Design review: a two-helix minibinder on a Bacillota histidine kinase domain

The binder covers a long, mostly greasy groove along two helical stretches of the target, with charged and polar residues at its edges and a short tail at one end. The target is a histidine kinase from Bacillota, and the chain shown may be only one domain of it. Structures and outcomes alike are computed, and no experiment has confirmed any of them.

Target sequence: MTEDELLENASKLTSITNQLKLISRLIENVEYARLSGDEPTVFYQINSGLLGIINEGLVDIQEVIKGVSDEICPD

Starting binder sequence: LTRRERILEFLKALLELAKELVDIFYKLFKFIDSVDDDDDDDDSDDESDDFDSTLTAIKRVIKKMRELVEELLDLL

Predicted structure:
Amino acid sequence: MTEDELLENASKLTSITNQLKLISRLIENVEYARLSGDEPTVFYQINSGLLGIINEGLVDIQEVIKGVSDEICPD
Amino acid sequence: LTRRERILEFLKALLELAKELVDIFYKLFKFIDSVDDDDDDDDSDDESDDFDSTLTAIKRVIKKMRELVEELLDLL
């Protein structure tokens, strides 16, 4: 694997870290509202399309992982 | 184990965690959907515990995924 391929795969893995950081912050906001007893905010956050956004982010993450795996061990 | 084989093992583990995370988020969505259904006669406190345990599971899997990505970056 060339240096350019290593840097590309490192950048892809870094993007996964950023996406996971974003998802983690969204979940922390839900948890904070739950612990504060703010149930309307909990239901609003979840029902306002948040799960769709998170699902799209997770699908992107899976595609990035598969792409990195294919570059390291091509068929 | 070679460095390449370790990287591939970590990538497979990361992919499995991402798939598990999707399943856990669907459980969270189903919990909220069932709470909004006021016609449900089987309202137990166990559903509230399932919501909290689902949030905890999400946080745990995300933490594992972030740690695994950090280890992958170190291996590259």

The binder is a 76-residue minibinder with two helices joined by an acidic loop. In the starting model, helix 1 lies mainly along the target's second helical stretch. Binder L14 packs on target I65, L21 and V22 on L58, and F25 sits among I23, I27, L51, I54 and L58. Helix 2 lies along the first stretch, where binder I62 meets I23 and S24, M65 meets L20, and L73 meets A10 and L13. Polar contacts frame this core: binder R4 hydrogen-bonds to the backbone of I72, D52 pairs with R34, and K59 pairs with E31.

In each paragraph below, substitutions are made in the binder, and the parent sequence is the best design up to that point.

1. Variant L14M, F25H, S48D, M65L has lower predicted target affinity than the parent sequence, which stays in place. H25 gains a hydrogen bond to the backbone of target L51 and touches N55, but loses I23 and I27. M14 still packs on I65, D48 replaces hydrogen bonds to R34 with a salt bridge, and L65 keeps L20 and adds I65. A polar ring among greasy residues may cost more than its hydrogen bond returns, though four changes arrive together.

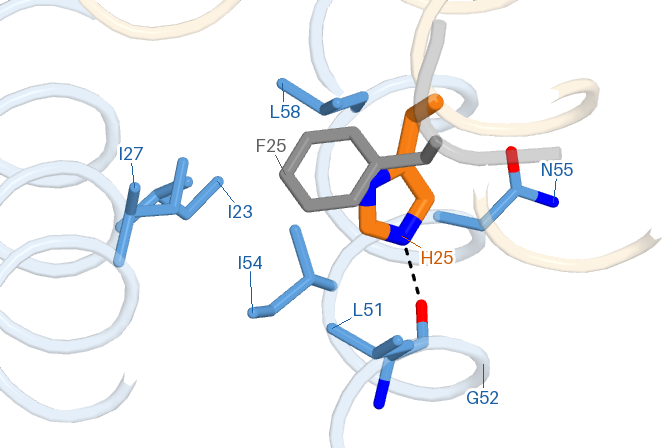
Close-up of F25H near target residues I23, I27, L51, I54 and L58, with the old side chain gray, the new one orange and the target's residues blue. These views use one predicted model apiece and draw its polar contacts as dashes; a bond that most other predictions lack is treated as absent in the text.

2. Next to the parent sequence, the L8M, F25E, L55Y variant is predicted to bind the target far worse, and it is not carried forward. E25 still lies against L51, I54, N55 and L58 but gives up I23 and I27. M8 keeps C73 and loses I72, while Y55 packs on I27 and E31, where L55 made only light contact. The likeliest liability is a negative charge placed in a hydrophobic pocket.

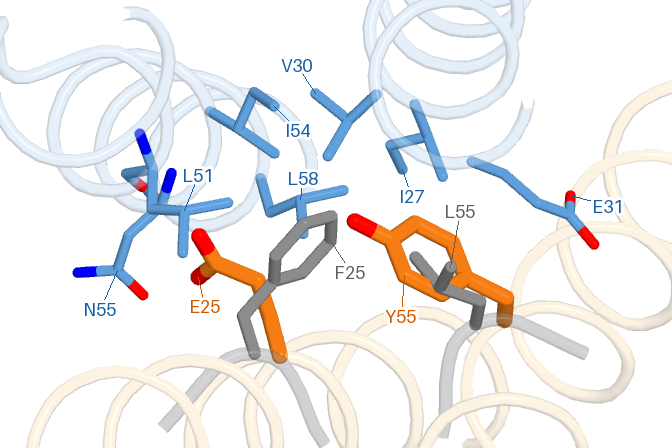
Close-up of F25E and L55Y, with target residues I27, E31, L51, I54 and L58 among those drawn.

3. Of the two, the parent sequence and the V22L, F51V, L76A variant, the better predicted binder is the parent sequence, by a wide margin. The model finds no trustworthy placement for the variant, so its new contacts cannot be read. In the parent, V22 packs on L58, F51 covers R34, V42 and I46, and L76 reaches L6, N9, A10 and L13. F51V and L76A both remove hydrophobic bulk, which may weaken the grip, but the three effects cannot be separated.

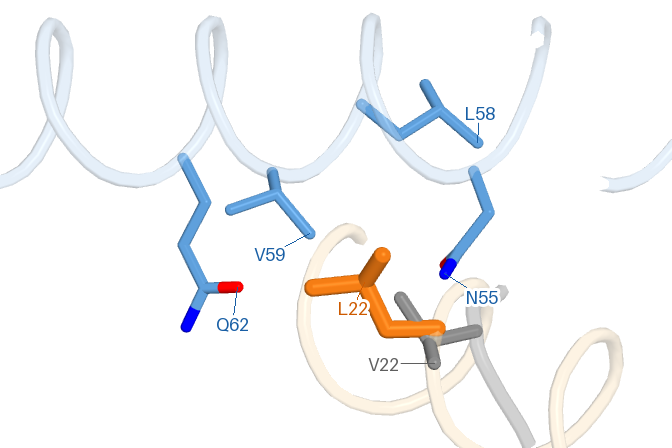
Close-up of V22L beside target residues N55, L58, V59 and Q62.

4. Computationally, the binder carrying R4M, F25H compares very unfavorably with the parent sequence, which remains the reference. Again the predicted placement is too uncertain to interpret. What is at stake is clear from the parent: R4 hydrogen-bonds to the backbone of I72 and packs against it, and F25 fills the pocket around I27, L51 and L58. Methionine cannot replace arginine's charged, hydrogen-bonding group, and histidine is more polar than phenylalanine; either could contribute.

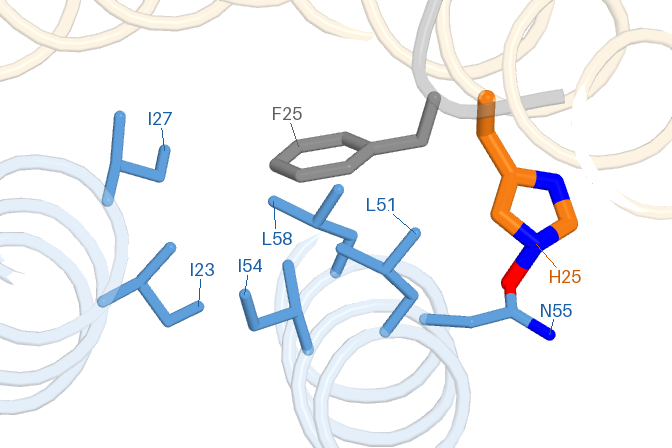
Close-up of F25H, with target residues I23, I27, L51, I54, N55 and L58 drawn.

5. Entry L8R, D52G against the target: a predicted improvement on the parent sequence, and the new parent. R8 gives up I72, keeps C73 and forms a salt bridge with D75 in the target's tail. G52 abandons the salt bridge to R34 and leaves only a light touch there. Nearby, L11 picks up I72 and L55 picks up I27. A positive charge plausibly suits the acidic D75, but the pair was not tested apart.

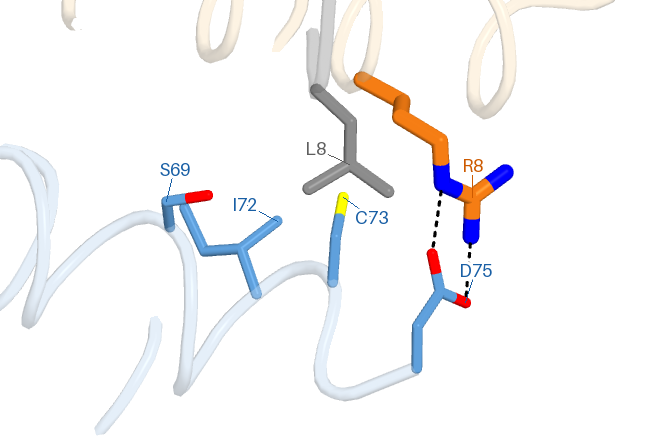
Close-up of L8R at the target's tail, with S69, I72, C73 and D75 drawn.

6. The L11I, I62L variant shows reduced predicted binding to the target, so the parent sequence is kept. I11 holds S69 but loses I72, and L62 holds I23 and S24 but loses L20. Binder R66 also loses its hydrogen bond to T17. Leucine and isoleucine are equally large and greasy, so the difference probably lies in shape: each swap leaves one hydrophobic neighbor uncovered.

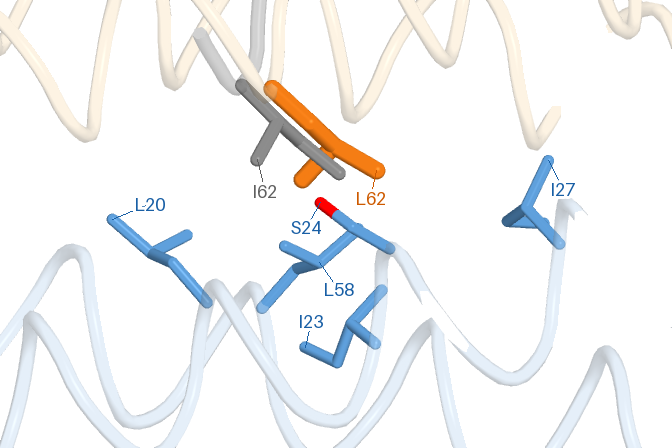
Close-up of I62L near target residues L20, I23, S24, I27 and L58.

7. For variant L14I, I58E, predicted target affinity versus the parent sequence is far lower, and the parent stands. No dependable complex is predicted, so only the lost setting can be described: L14 packs on I65, and I58 packs on I27. Glutamate brings a charge to a position facing a greasy isoleucine, a probable handicap. The contribution of L14I remains open.

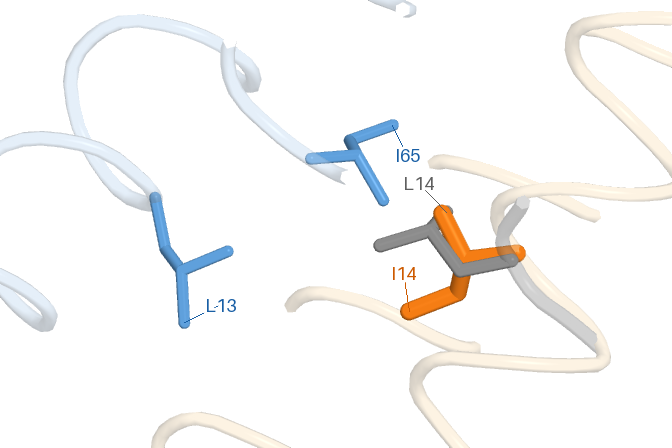
Close-up of L14I beside target residues L13 and I65.

8. Next to the parent sequence, the F25V, L55W variant is predicted to bind the target about equally well, and the parent is retained. V25 only grazes I27, L51, I54 and L58, where F25 packed firmly. W55 keeps I27 and E31 and adds E28, while F29 gains L50 and I54. The large aromatic at 55 may compensate for the smaller side chain at 25, which would leave little net change.

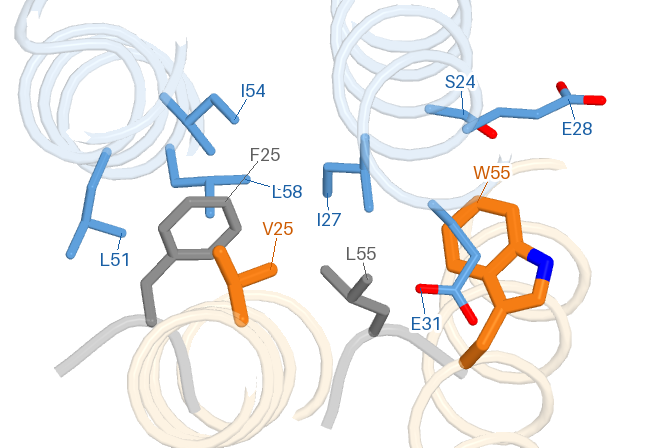
Close-up of F25V and L55W, with target residues I27, E28, E31, L51, I54 and L58 among those drawn.

9. Of the two, the parent sequence and the R4M, K59L variant, the better predicted binder is the variant, which becomes the new parent. In the current parent R4 makes only light contact with I72, C73 and P74; M4 lightly touches I72 alone. L59 surrenders the salt bridge to E31 but packs on S24, I27 and E28. Greasy leucine may suit I27 better than lysine does, although the two substitutions arrive together.

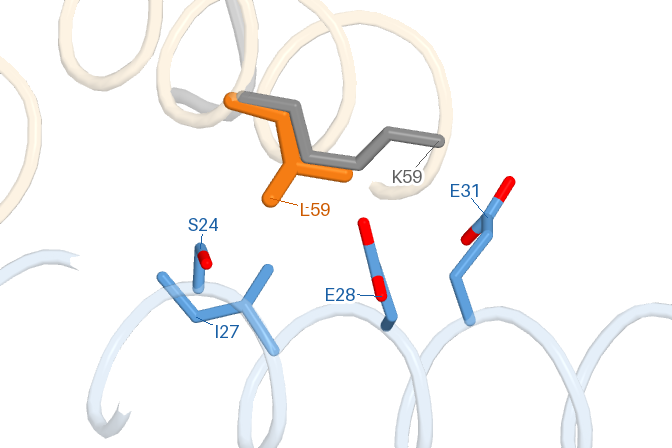
Close-up of K59L, with target residues S24, I27, E28 and E31 drawn.

10. Computationally, the binder carrying R3L, F51D compares unfavorably with the parent sequence, which is kept. Residue 3 has no steady target contact before or after. F51 packs on V30 and R34, whereas D51 reaches nothing steadily, despite carrying the charge opposite to R34's. V69 also loses T17. The small, charged aspartate probably cannot replace the hydrophobic cover of phenylalanine.

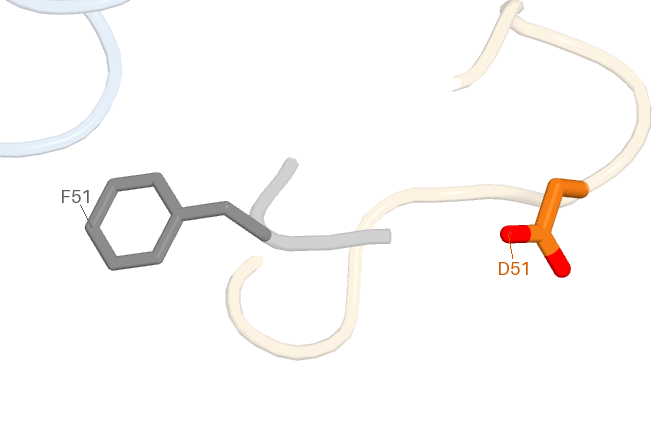
Close-up of F51D, with the old binder laid onto the new pose and no target residue close enough to be drawn.

11. Entry L21T, M65R against the target: a large predicted regression from the parent sequence, which is not replaced. T21 barely meets L58, where L21 packed well, while R65 still packs on L20. The neighboring V22 loses L58, V59 and Q62. New contacts from M4 to I72 and from I62 to L58 do not rescue the result. Threonine is smaller and more polar than leucine, a plausible reason for the thinner contact at L58.

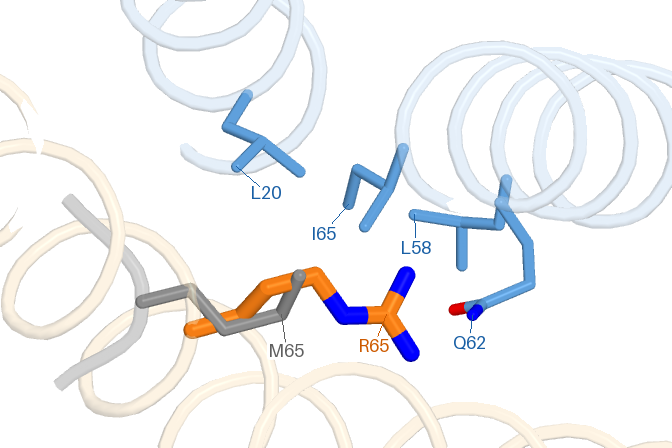
Close-up of M65R, with target residues L20, L58, Q62 and I65 drawn.

12. The A18I, T56R, V69I variant shows improved predicted binding to the target and becomes the parent sequence. I18 keeps Q62 and adds I61 and I65. R56 forms a salt bridge with E31, though it also sits near the like-charged R34. I69 keeps L13 and T17 and adds I16. Extra hydrophobic bulk at 18 and 69 and a charge matched to E31 all look favorable, but their shares are unknown.

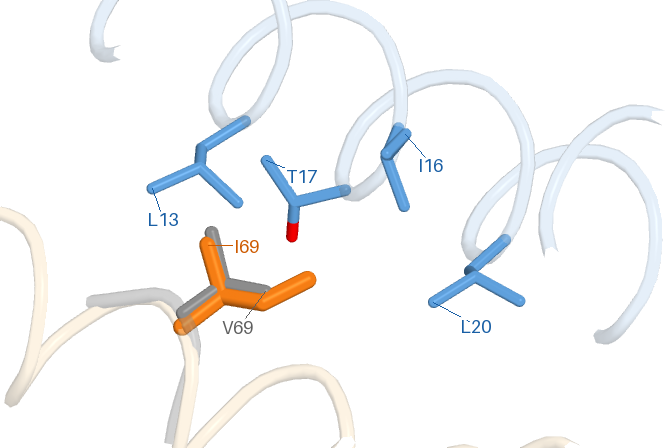
Close-up of V69I near target residues L13, I16, T17 and L20.

13. Variant L11F, L28A has predicted target affinity similar to that of the parent sequence, which is retained. F11 keeps S69 and I72 and adds L13 and V68. A28 is reduced to a light touch on L51. Elsewhere, R66 loses its hydrogen bonds to T17 and L76 loses A10. The larger aromatic surface at 11 may be balanced by these losses.

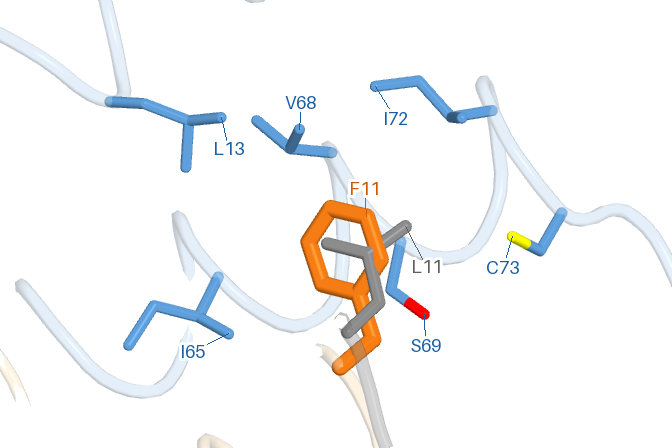
Close-up of L11F, with target residues L13, I65, V68, S69, I72 and C73 drawn.

14. Next to the parent sequence, the L11F, I58T variant is predicted to bind the target about equally well, and the parent again remains. F11 reaches L13, V68 and C73 as well as S69 and I72. T58 still packs on I27. R66 once more loses its hydrogen bonds to T17, and I62 loses I23. As before, wider packing at 11 may be offset by contacts lost elsewhere.

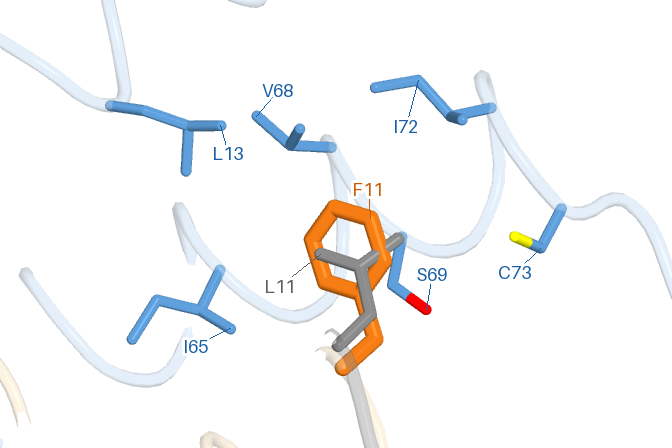
Close-up of L11F paired with I58T, showing target residues L13, I65, V68, S69, I72 and C73.

15. Of the two, the parent sequence and the V22I, Y26S, F29M, D36V variant, the better predicted binder is the variant, which is carried forward. I22 keeps L58 and adds V59 and Q62. M29 holds L51 and N55 but drops G52, and F51 loses I46. Residues 26 and 36 have no steady target contact in either model. Isoleucine is slightly larger than valine, which may explain the wider contact at 22; the other shares are unresolved.

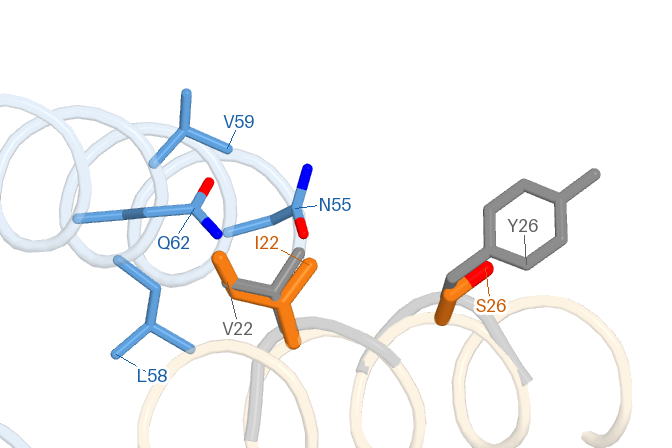
Close-up of V22I and Y26S, with target residues N55, L58, V59 and Q62 drawn.

16. Computationally, the binder carrying L14I, L21F compares very unfavorably with the parent sequence, which stays. Direct contacts look intact: I14 still packs on I65, and F21 on L58. The losses are next door, where I18 gives up L58 and I22 gives up L58 and V59. The bulkier phenylalanine may crowd these neighbors, but the contacts do not fully explain so large a drop.

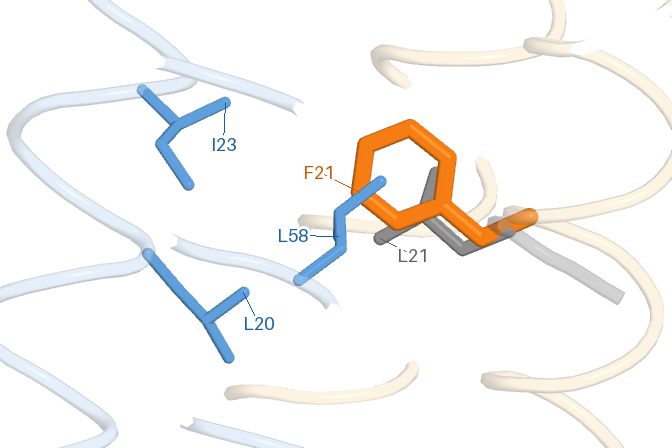
Close-up of L21F beside target residues L20, I23 and L58.

17. Entry F25H, I32A against the target: no clear predicted change from the parent sequence, which is kept. H25 loses I27 but holds L51, I54, N55 and L58, and hydrogen-bonds to the backbone of L51. A32 still packs on I46 despite its smaller size. Here the new hydrogen bond may roughly pay for the histidine's added polarity.

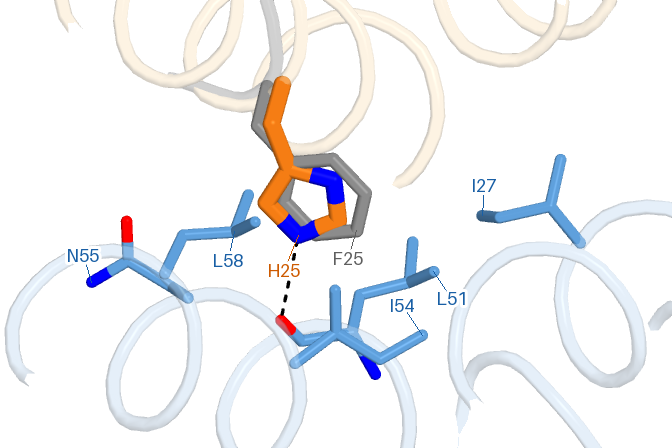
Close-up of F25H paired with I32A, showing target residues I27, L51, I54, N55 and L58.

18. The L28F, R66K variant shows essentially unchanged predicted binding to the target, and the parent sequence remains. F28 packs on L51, as L28 did. K66 loses both the hydrogen bond to T17's side chain and the one to its backbone, yet packs on T17 and L20. S48 gains a hydrogen bond to R34, while I58 loses I27. Retained packing and the new contact may cushion the loss at T17.

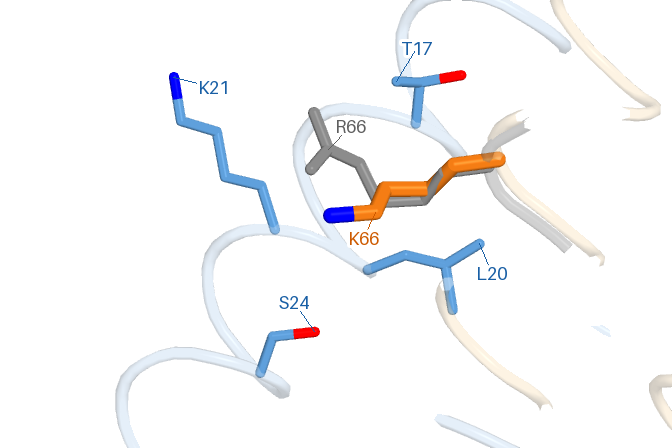
Close-up of R66K near target residues T17, L20, K21 and S24.

19. Variant L14I, L15Y, L21H, F25L has far lower predicted target affinity than the parent sequence, which is unchanged. No reliable arrangement emerges, so the new contacts are unknown. The parent's side chains here cover I65, K66, L58 and the pocket around I27, L51 and I54. Polar histidine at 21 is a poor match for greasy L58, but four simultaneous changes prevent any firm assignment.

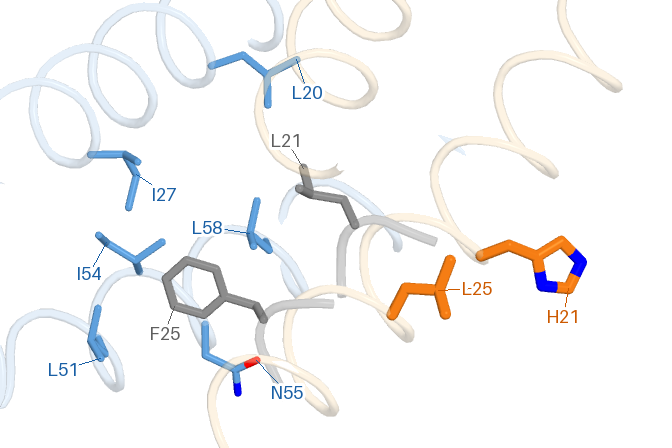
Close-up of F25L and L21H, with the variant laid onto the earlier design's pose and target residues L20, I27, L51, I54, N55 and L58 drawn.

The overall best is the design from paragraph 15, predicted to bind far better than the starting sequence.

Final binder sequence: LTRMERIREFLKALLELIKELIDIFSKLMKFIDSVVDDDDDDDSDDESDDFGSTLRAILRVIKKMRELIEELLDLL

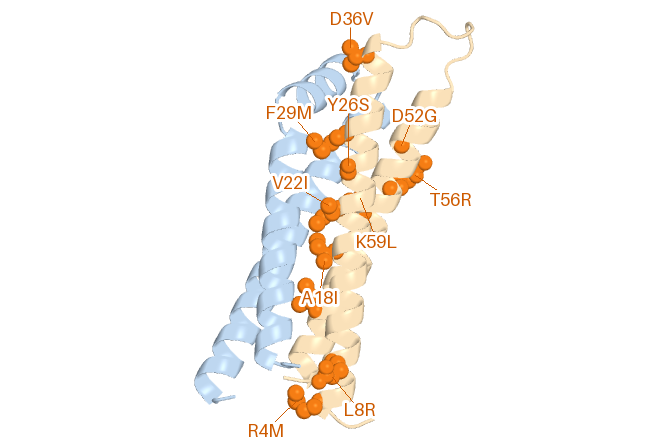
The whole final complex, with the target pale blue, the binder pale orange and the side chains that differ from the start shown as orange spheres.

What this target wants from a binder, as far as the predictions go, is a continuous greasy seam with a few well-placed polar contacts. On helix 1, they favor leucine at 14 and 21, facing I65 and L58: every replacement tried at either position came in a losing combination, though never alone. Isoleucine at 18 and 22 belongs to winning combinations and widens the cover over L58, V59, I61, Q62 and I65. Phenylalanine at 25 is the safest choice. Valine or histidine can break even there in some company, whereas glutamate appears only in a severe loss.

On helix 2, the predictions favor isoleucine at 62 and 69 and leucine at 59, along L13, I16, L20, I23 and I27. Position 51 should keep its phenylalanine over V30, R34 and V42, since both valine and aspartate feature in losses. Position 58 appears to accept threonine but not a negative charge, with the usual doubt about paired edits. Positions 11 and 28 are more forgiving: phenylalanine at either, or alanine at 28, comes out level.

Charge belongs at the rim. Arginine at 56 can answer E31, and arginine at 8 suits the tail, although in the final model it packs on C73 without keeping the salt bridge to D75. R66 hydrogen-bonds to T17, yet lysine there is tolerated in the one combination tried. Above all, avoid putting charge into the greasy seam or trimming its large side chains without compensation, and test combined substitutions separately before trusting any one of them.